Side-chain changes in a minibinder against a DUF985 protein

The starting site on this target mixed nonpolar proline and isoleucine side chains with polar backbone groups. A binder had to cover the former without burying the latter unpaired. The target was a DUF985 domain-containing protein from the Terrabacteria group, and the binder was an 83-residue helical minibinder. All structures and outcomes described here were predicted by computation, and none was measured.

Target sequence: MTRPTPDDLRRLWNLTRMPTETVDFLQTYIDPKQGPDGKPLCTATVALLDVDACSEMHALPTDEIWHFYLGDPIELLLLYPDGRDELVILGQDVLAGERVQTVVPAGTIMGARLRPGGDFGVYGNTMAPGFAISDFEPLDLADALRRWPHRRDLIVAMVPQGEE

Starting binder: GKMTREEIKEQLEKLEAKFEEFVKEPDDYPKAQLMIRIVKFNPEQLKKMLEKRPVKLLRRVLEFIQKLFKELVEYRERRRRRR

Each step changed the best design so far and was judged against it. The first made K56H and F64W. Binder Lys56 had hydrogen-bonded to the backbone of target Gln161, and Phe64 had packed against target Thr16, Pro19 and Ile133. The prediction was that binding went down, and both changes were dropped. No reliable complex emerged, so neither could be blamed alone, although tryptophan may have been too large for that patch.

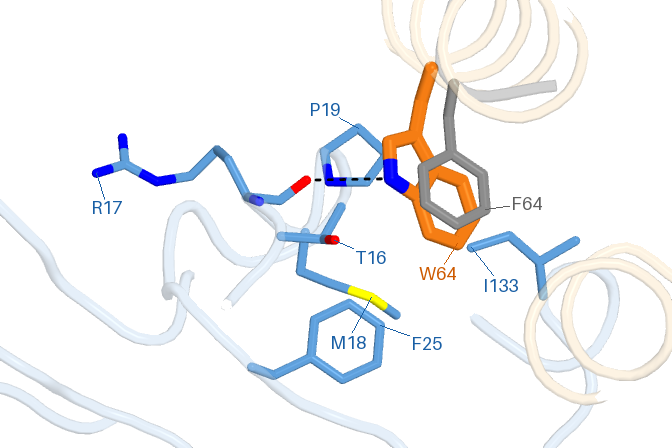
F64W near target Thr16, Pro19, Phe25 and Ile133, with the old side chain gray, the new one orange and target residues blue, as in all close-ups. In every panel, a dashed line is a polar contact in that particular model; the text counts only contacts that most of the models share.

Step 2 made R53V and V61M. Binder Arg53 had hydrogen-bonded to the backbone of target Ser134 and Phe136 and touched Pro138, while Val61 lay against target Ile133. After these changes, the binder was predicted to bind about as before, and they were not kept. The new residues still touched target Pro138 and Ile133, respectively. The hydrogen bonds disappeared, suggesting that they were dispensable or offset by rearranged packing.

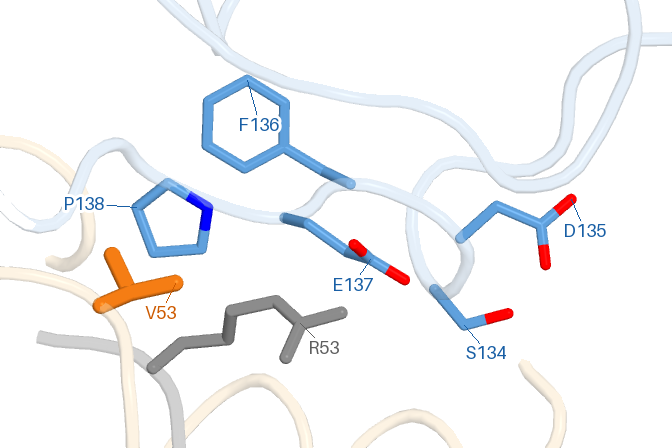
R53V beside target Ser134, Phe136 and Pro138.

Step 3 combined R37D, I38G, F41M and R60V. Binder Arg37 had contacted target Ile30, Asp31 and Pro40; Ile38 had shared a backbone hydrogen bond with target Ile133; Phe41 had touched target Ser134; and Arg60 had engaged target Pro19 and Glu56. Adding these changes was expected to weaken binding, and they were discarded. The model could not place the binder with confidence, plausibly because both arginines' polar contacts were removed at once.

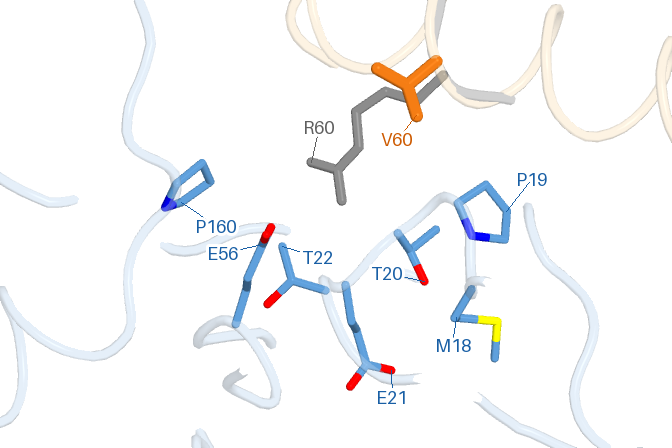
R60V, superimposed, near target Pro19, Thr20 and Glu56.

Step 4 made L34M, R37A, I38K and F41W. Binder Leu34 had only grazed target Ile30, and the other residues held the contacts just described. The computed verdict was weaker binding, and the set was rejected. The binder's position was uncertain. Alanine could not replace arginine's hydrogen bond, but that was only one possible cause.

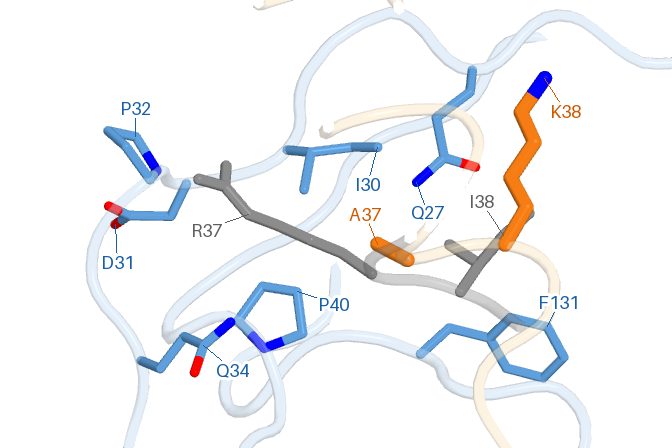
R37A and I38K near target Gln27, Ile30, Asp31 and Pro40.

Step 5 made R37Q, V39E, K56Q and F64N. Binder Val39 had no steady contact, whereas Arg37, Lys56 and Phe64 had reached target residues including Asp31, Gln161 and Pro19, respectively. After these changes, the model suggested looser binding, so the starting design remained. No dependable arrangement was found. A small polar asparagine may have covered the nonpolar patch poorly.

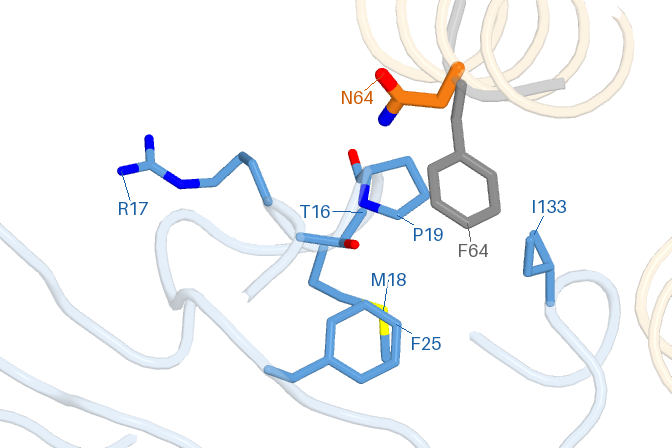
F64N, superimposed, near target Thr16, Pro19 and Ile133.

Step 6 made V39I and L57I. Binder Val39 had stayed clear of the target, and Leu57 had rested on target Thr20, Phe136 and Pro138. Adding the pair was predicted to weaken binding, and it was dropped. Despite such conservative changes, the complex was no longer well defined, and the contacts offered no clear explanation.

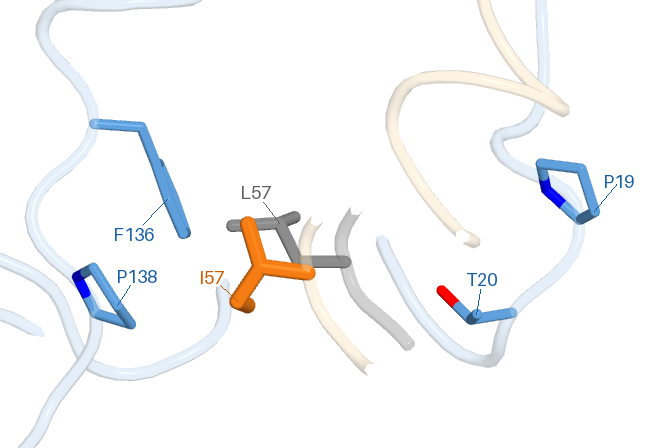
L57I beside target Thr20, Phe136 and Pro138.

Step 7 paired L34F, at the binder's light contact with target Ile30, with F64G, at the ring covering target Thr16, Pro19 and Ile133. Predicted binding went down, and neither was retained. The model again settled on no clear complex. Glycine removed the ring entirely and tends to destabilize helices, making it the likelier culprit.

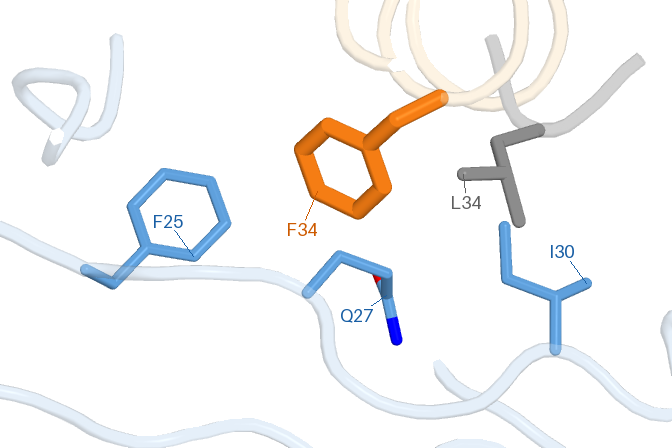
L34F near target Phe25, Gln27 and Ile30.

Step 8 made F41W, E44K, Q45E and R53K. Binder Phe41 had touched target Ser134, Glu44 had no steady partner, Gln45 had brushed target Asp37, Lys39, Ser134 and Asp135, and Arg53 had bonded to the target backbone at Ser134 and Phe136. After these changes, the binder was predicted to bind more tightly, and it became the best design so far.

The binder shifted on the target. Its Trp41 packed against target Gly38, Lys39, Pro40 and Ala132, while its Glu45 hydrogen-bonded to the backbone of target Ile133 and Ser134 and to the serine side chain. Binder Lys53 kept the bond to target Phe136, and Lys44 barely reached target Gln34. A broad ring on the loop and a carboxylate accepting backbone hydrogen bonds probably helped, though neither was tested alone. F41W had not rescued step 4, so its context evidently mattered.

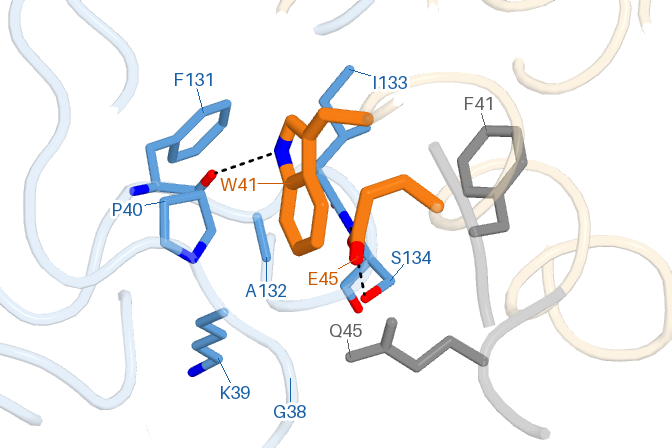
F41W and Q45E, superimposed, near target Pro40, Ala132, Ile133 and Ser134.

Step 9 made R37K and K44R. Binder Arg37 now bonded to the backbone of target Ile30 and lay against Pro32, while Lys44 grazed target Gln34. Adding these changes was expected to weaken binding, and they were discarded. Binder Lys37 held no steady contact, and Arg44 remained marginal. Positive charge alone seemed insufficient at position 37, where arginine's reach and flat guanidinium group probably mattered.

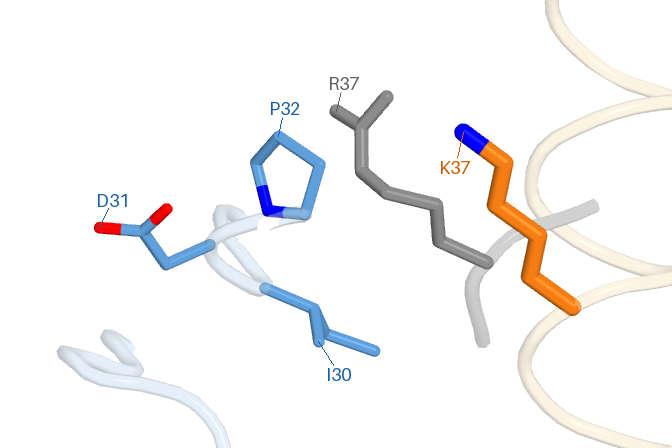
R37K beside target Ile30, Asp31 and Pro32.

Step 10 made K18E and E71D. Binder Lys18 had no steady contact, and Glu71 had lightly touched target Asn14 and Thr16. Predicted binding went up, and both changes were carried forward. Binder Asp71 and Lys67 each gained a hydrogen bond to target Asn14, while Glu18 stayed out of contact. The shorter acid may have met the asparagine's amide more precisely, although an indirect effect of K18E could not be excluded.

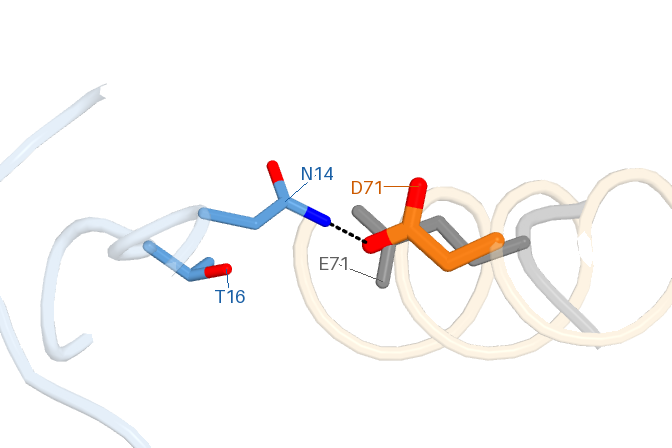
E71D near target Asn14 and Thr16.

Step 11 combined W41E, E45W, V61L and K67Y. Binder Trp41 and Glu45 had held the target around Pro40 and Ala132 to Ser134, Val61 had touched target Pro19, and Lys67 had bonded to target Asn14 and Thr16. After these changes, modelled binding was far looser, and they were rejected. No credible complex remained. Exchanging ring and acid probably put the wrong chemistry at both positions.

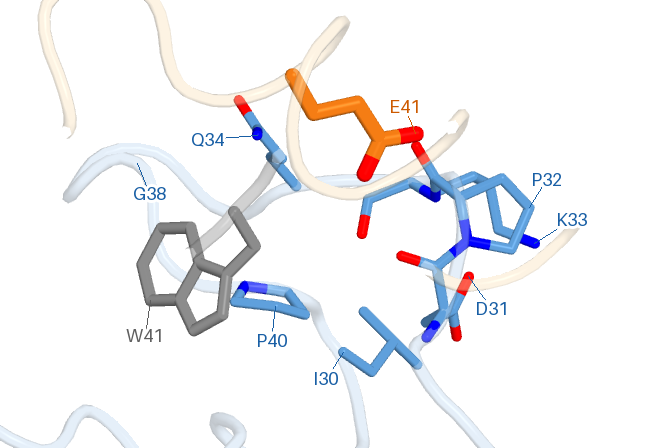
W41E, superimposed, near target Pro32, Gly38 and Pro40.

Step 12 made K40A and L57M. Binder Lys40 had no steady partner, and Leu57 had packed against target Thr20. Adding the pair was predicted to make binding much weaker, and it was dropped. Binder Ala40 made no steady contact, but Met57 added target Phe136 and Pro138. The binder also moved, separating its Leu34 from target Thr28 and Tyr29 and breaking its Arg37 bond to target Ile30. The local gain apparently cost more elsewhere.

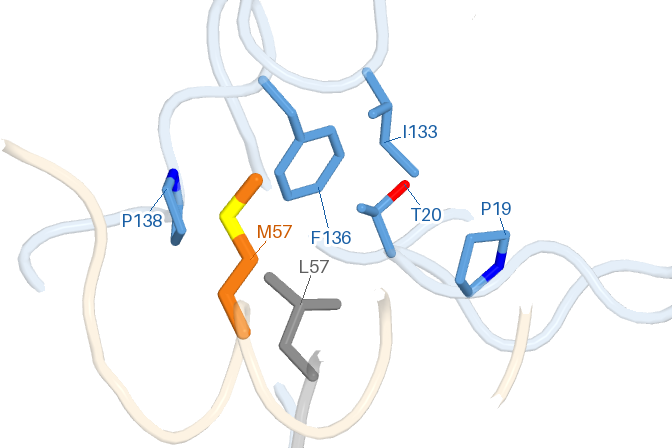
L57M beside target Thr20, Phe136 and Pro138.

Step 13 made R60W and D71T. Binder Arg60 had lain against target Pro19, and Asp71 had bonded to target Asn14. Predicted binding fell sharply, and neither change was kept. Binder Trp60 spread over target Met18, Pro19 and Phe25, but Thr71 lost the hydrogen bond. Binder Val61 also left target Pro19, and Glu45 lost its bond to target Ile133. The bulky ring may have displaced its neighbors.

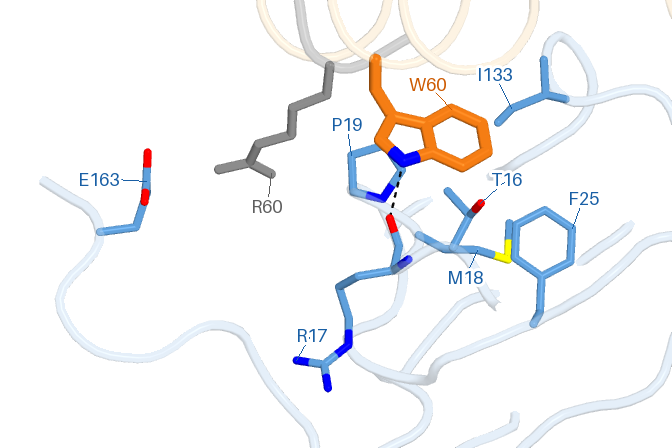
R60W near target Met18, Pro19 and Phe25.

Step 14 made E18K, W41D, E45Q and K53R. Binder Glu18 had no steady contact, Trp41 had covered the target's Pro40 loop, Glu45 had bonded to target Ile133 and Ser134, and Lys53 had brushed target Ser134, Phe136 and Glu137. After these changes, the binder was expected to bind far more loosely, and they were discarded. Its placement was unreliable, as in step 11, which had also removed both the tryptophan and the glutamate.

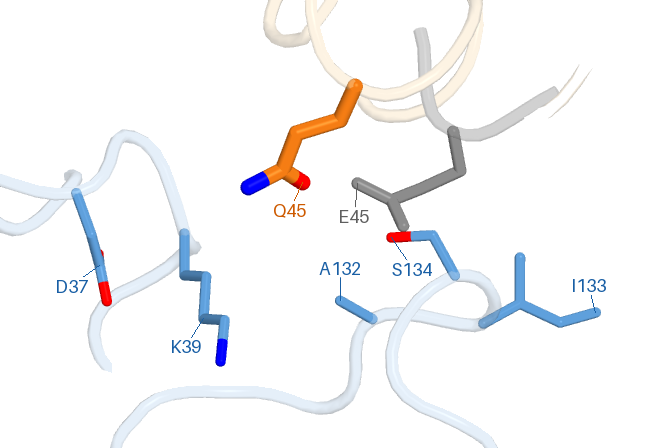
E45Q, superimposed, near target Ala132, Ile133 and Ser134.

Step 15 made I38A and R83Q. Binder Ile38 had packed against target Gln27 and Ile30, and the terminal Arg83 had no steady partner. Adding these changes was predicted to tighten binding, and both were retained. Binder Ala38 only skimmed those residues, and Gln83 stayed out of contact. However, binder Arg37 gained packing against target Ile30, and Val61 and Phe64 against target Ile133, which Glu45 no longer packed against. The smaller side chain may have let the helices settle better.

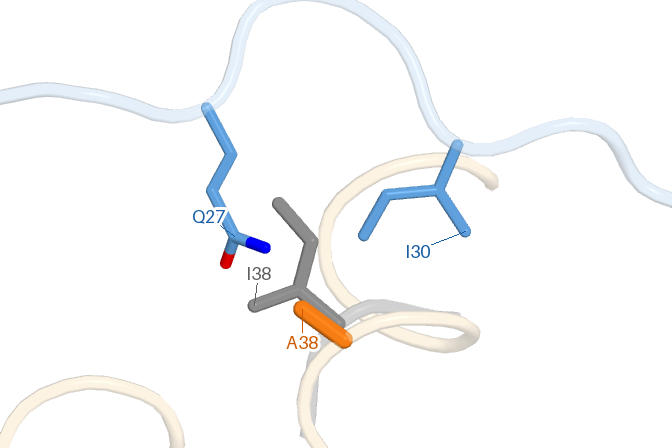
I38A beside target Gln27 and Ile30.

Step 16 made K44S and D71Y. Binder Lys44 had grazed target Gln34, and Asp71 had hydrogen-bonded to target Asn14. The computed verdict was much weaker binding, and the pair was rejected. The complex was poorly defined. Tyrosine may have been too large to reproduce aspartate's short link, although the serine could also have contributed.

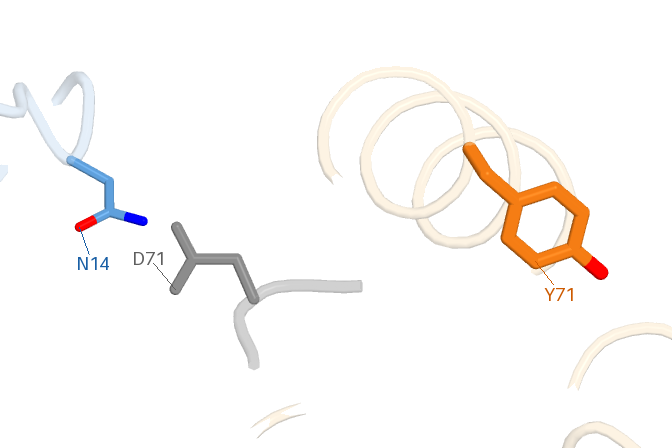
D71Y, superimposed, near target Asn14.

Step 17 made Y29D and P43I, at binder positions with no steady target contact. After these changes, the binder was predicted to bind more tightly, and both were kept. Neither new residue engaged the target, but binder Trp41 and Lys53 gained hydrogen bonds to the backbone of target Phe131 and Ser134, respectively. The effect was presumably indirect, perhaps because removing a proline relaxed the binder's second helix.

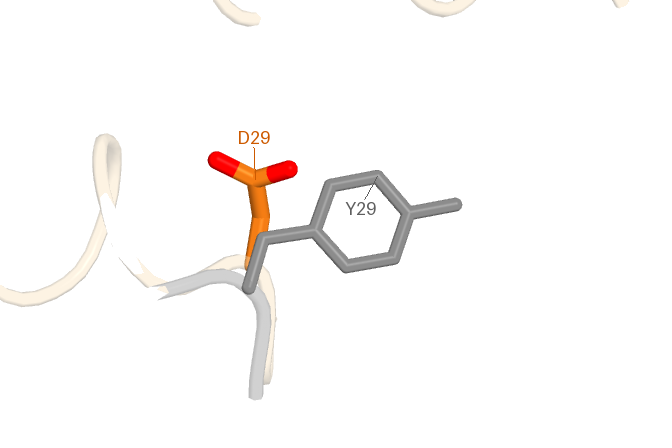
Y29D, with no target residue close enough to be drawn.

This design was the best overall, with a confidently modelled interface and far stronger predicted binding than the start. It carried K18E, Y29D, I38A, F41W, P43I, E44K, Q45E, R53K, E71D and R83Q.

Final binder: GKMTREEIKEQLEKLEAEFEEFVKEPDDDPKAQLMIRAVKWNIKELKKMLEKKPVKLLRRVLEFIQKLFKDLVEYRERRRRRQ

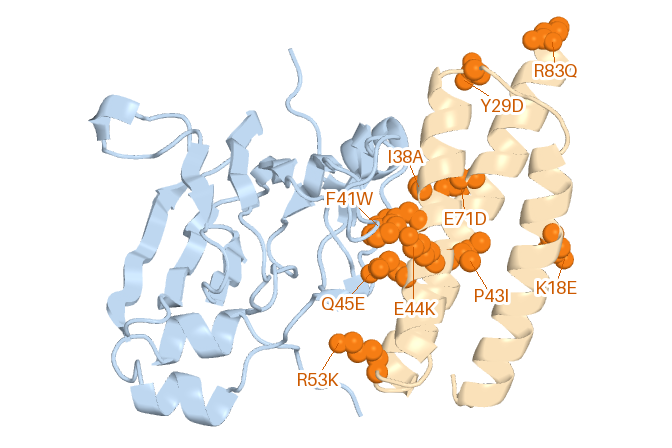
The final complex, with the target pale blue, the binder pale orange and side chains that differ from the start as orange spheres.

The predictions favored an interface carried by two binder helices. On the second helix, they favored Leu34 against target Thr28 to Ile30, Arg37 reaching the target's Ile30 backbone, a broad Trp41 ring against target Pro40 and Ala132, and Glu45 accepting hydrogen bonds at target Ile133 and Ser134. Binder Met49 covered those last residues, and Lys53 in the following loop bonded to target Ser134. On the third helix, they favored nonpolar Val61 and Phe64 over target Pro19 and Ile133, Arg60 at the target's Pro19 backbone, and polar Lys67 and Asp71 at target Asn14.

Because every step combined changes, these preferences remained inferences. The predictions favored a small alanine at binder position 38 and disfavored designs that replaced Arg37, Leu57, Arg60, Phe64 or Asp71, or removed Trp41 and Glu45 together. Extra bulk that added local contacts while disrupting established hydrogen bonds was also predicted to be a poor trade.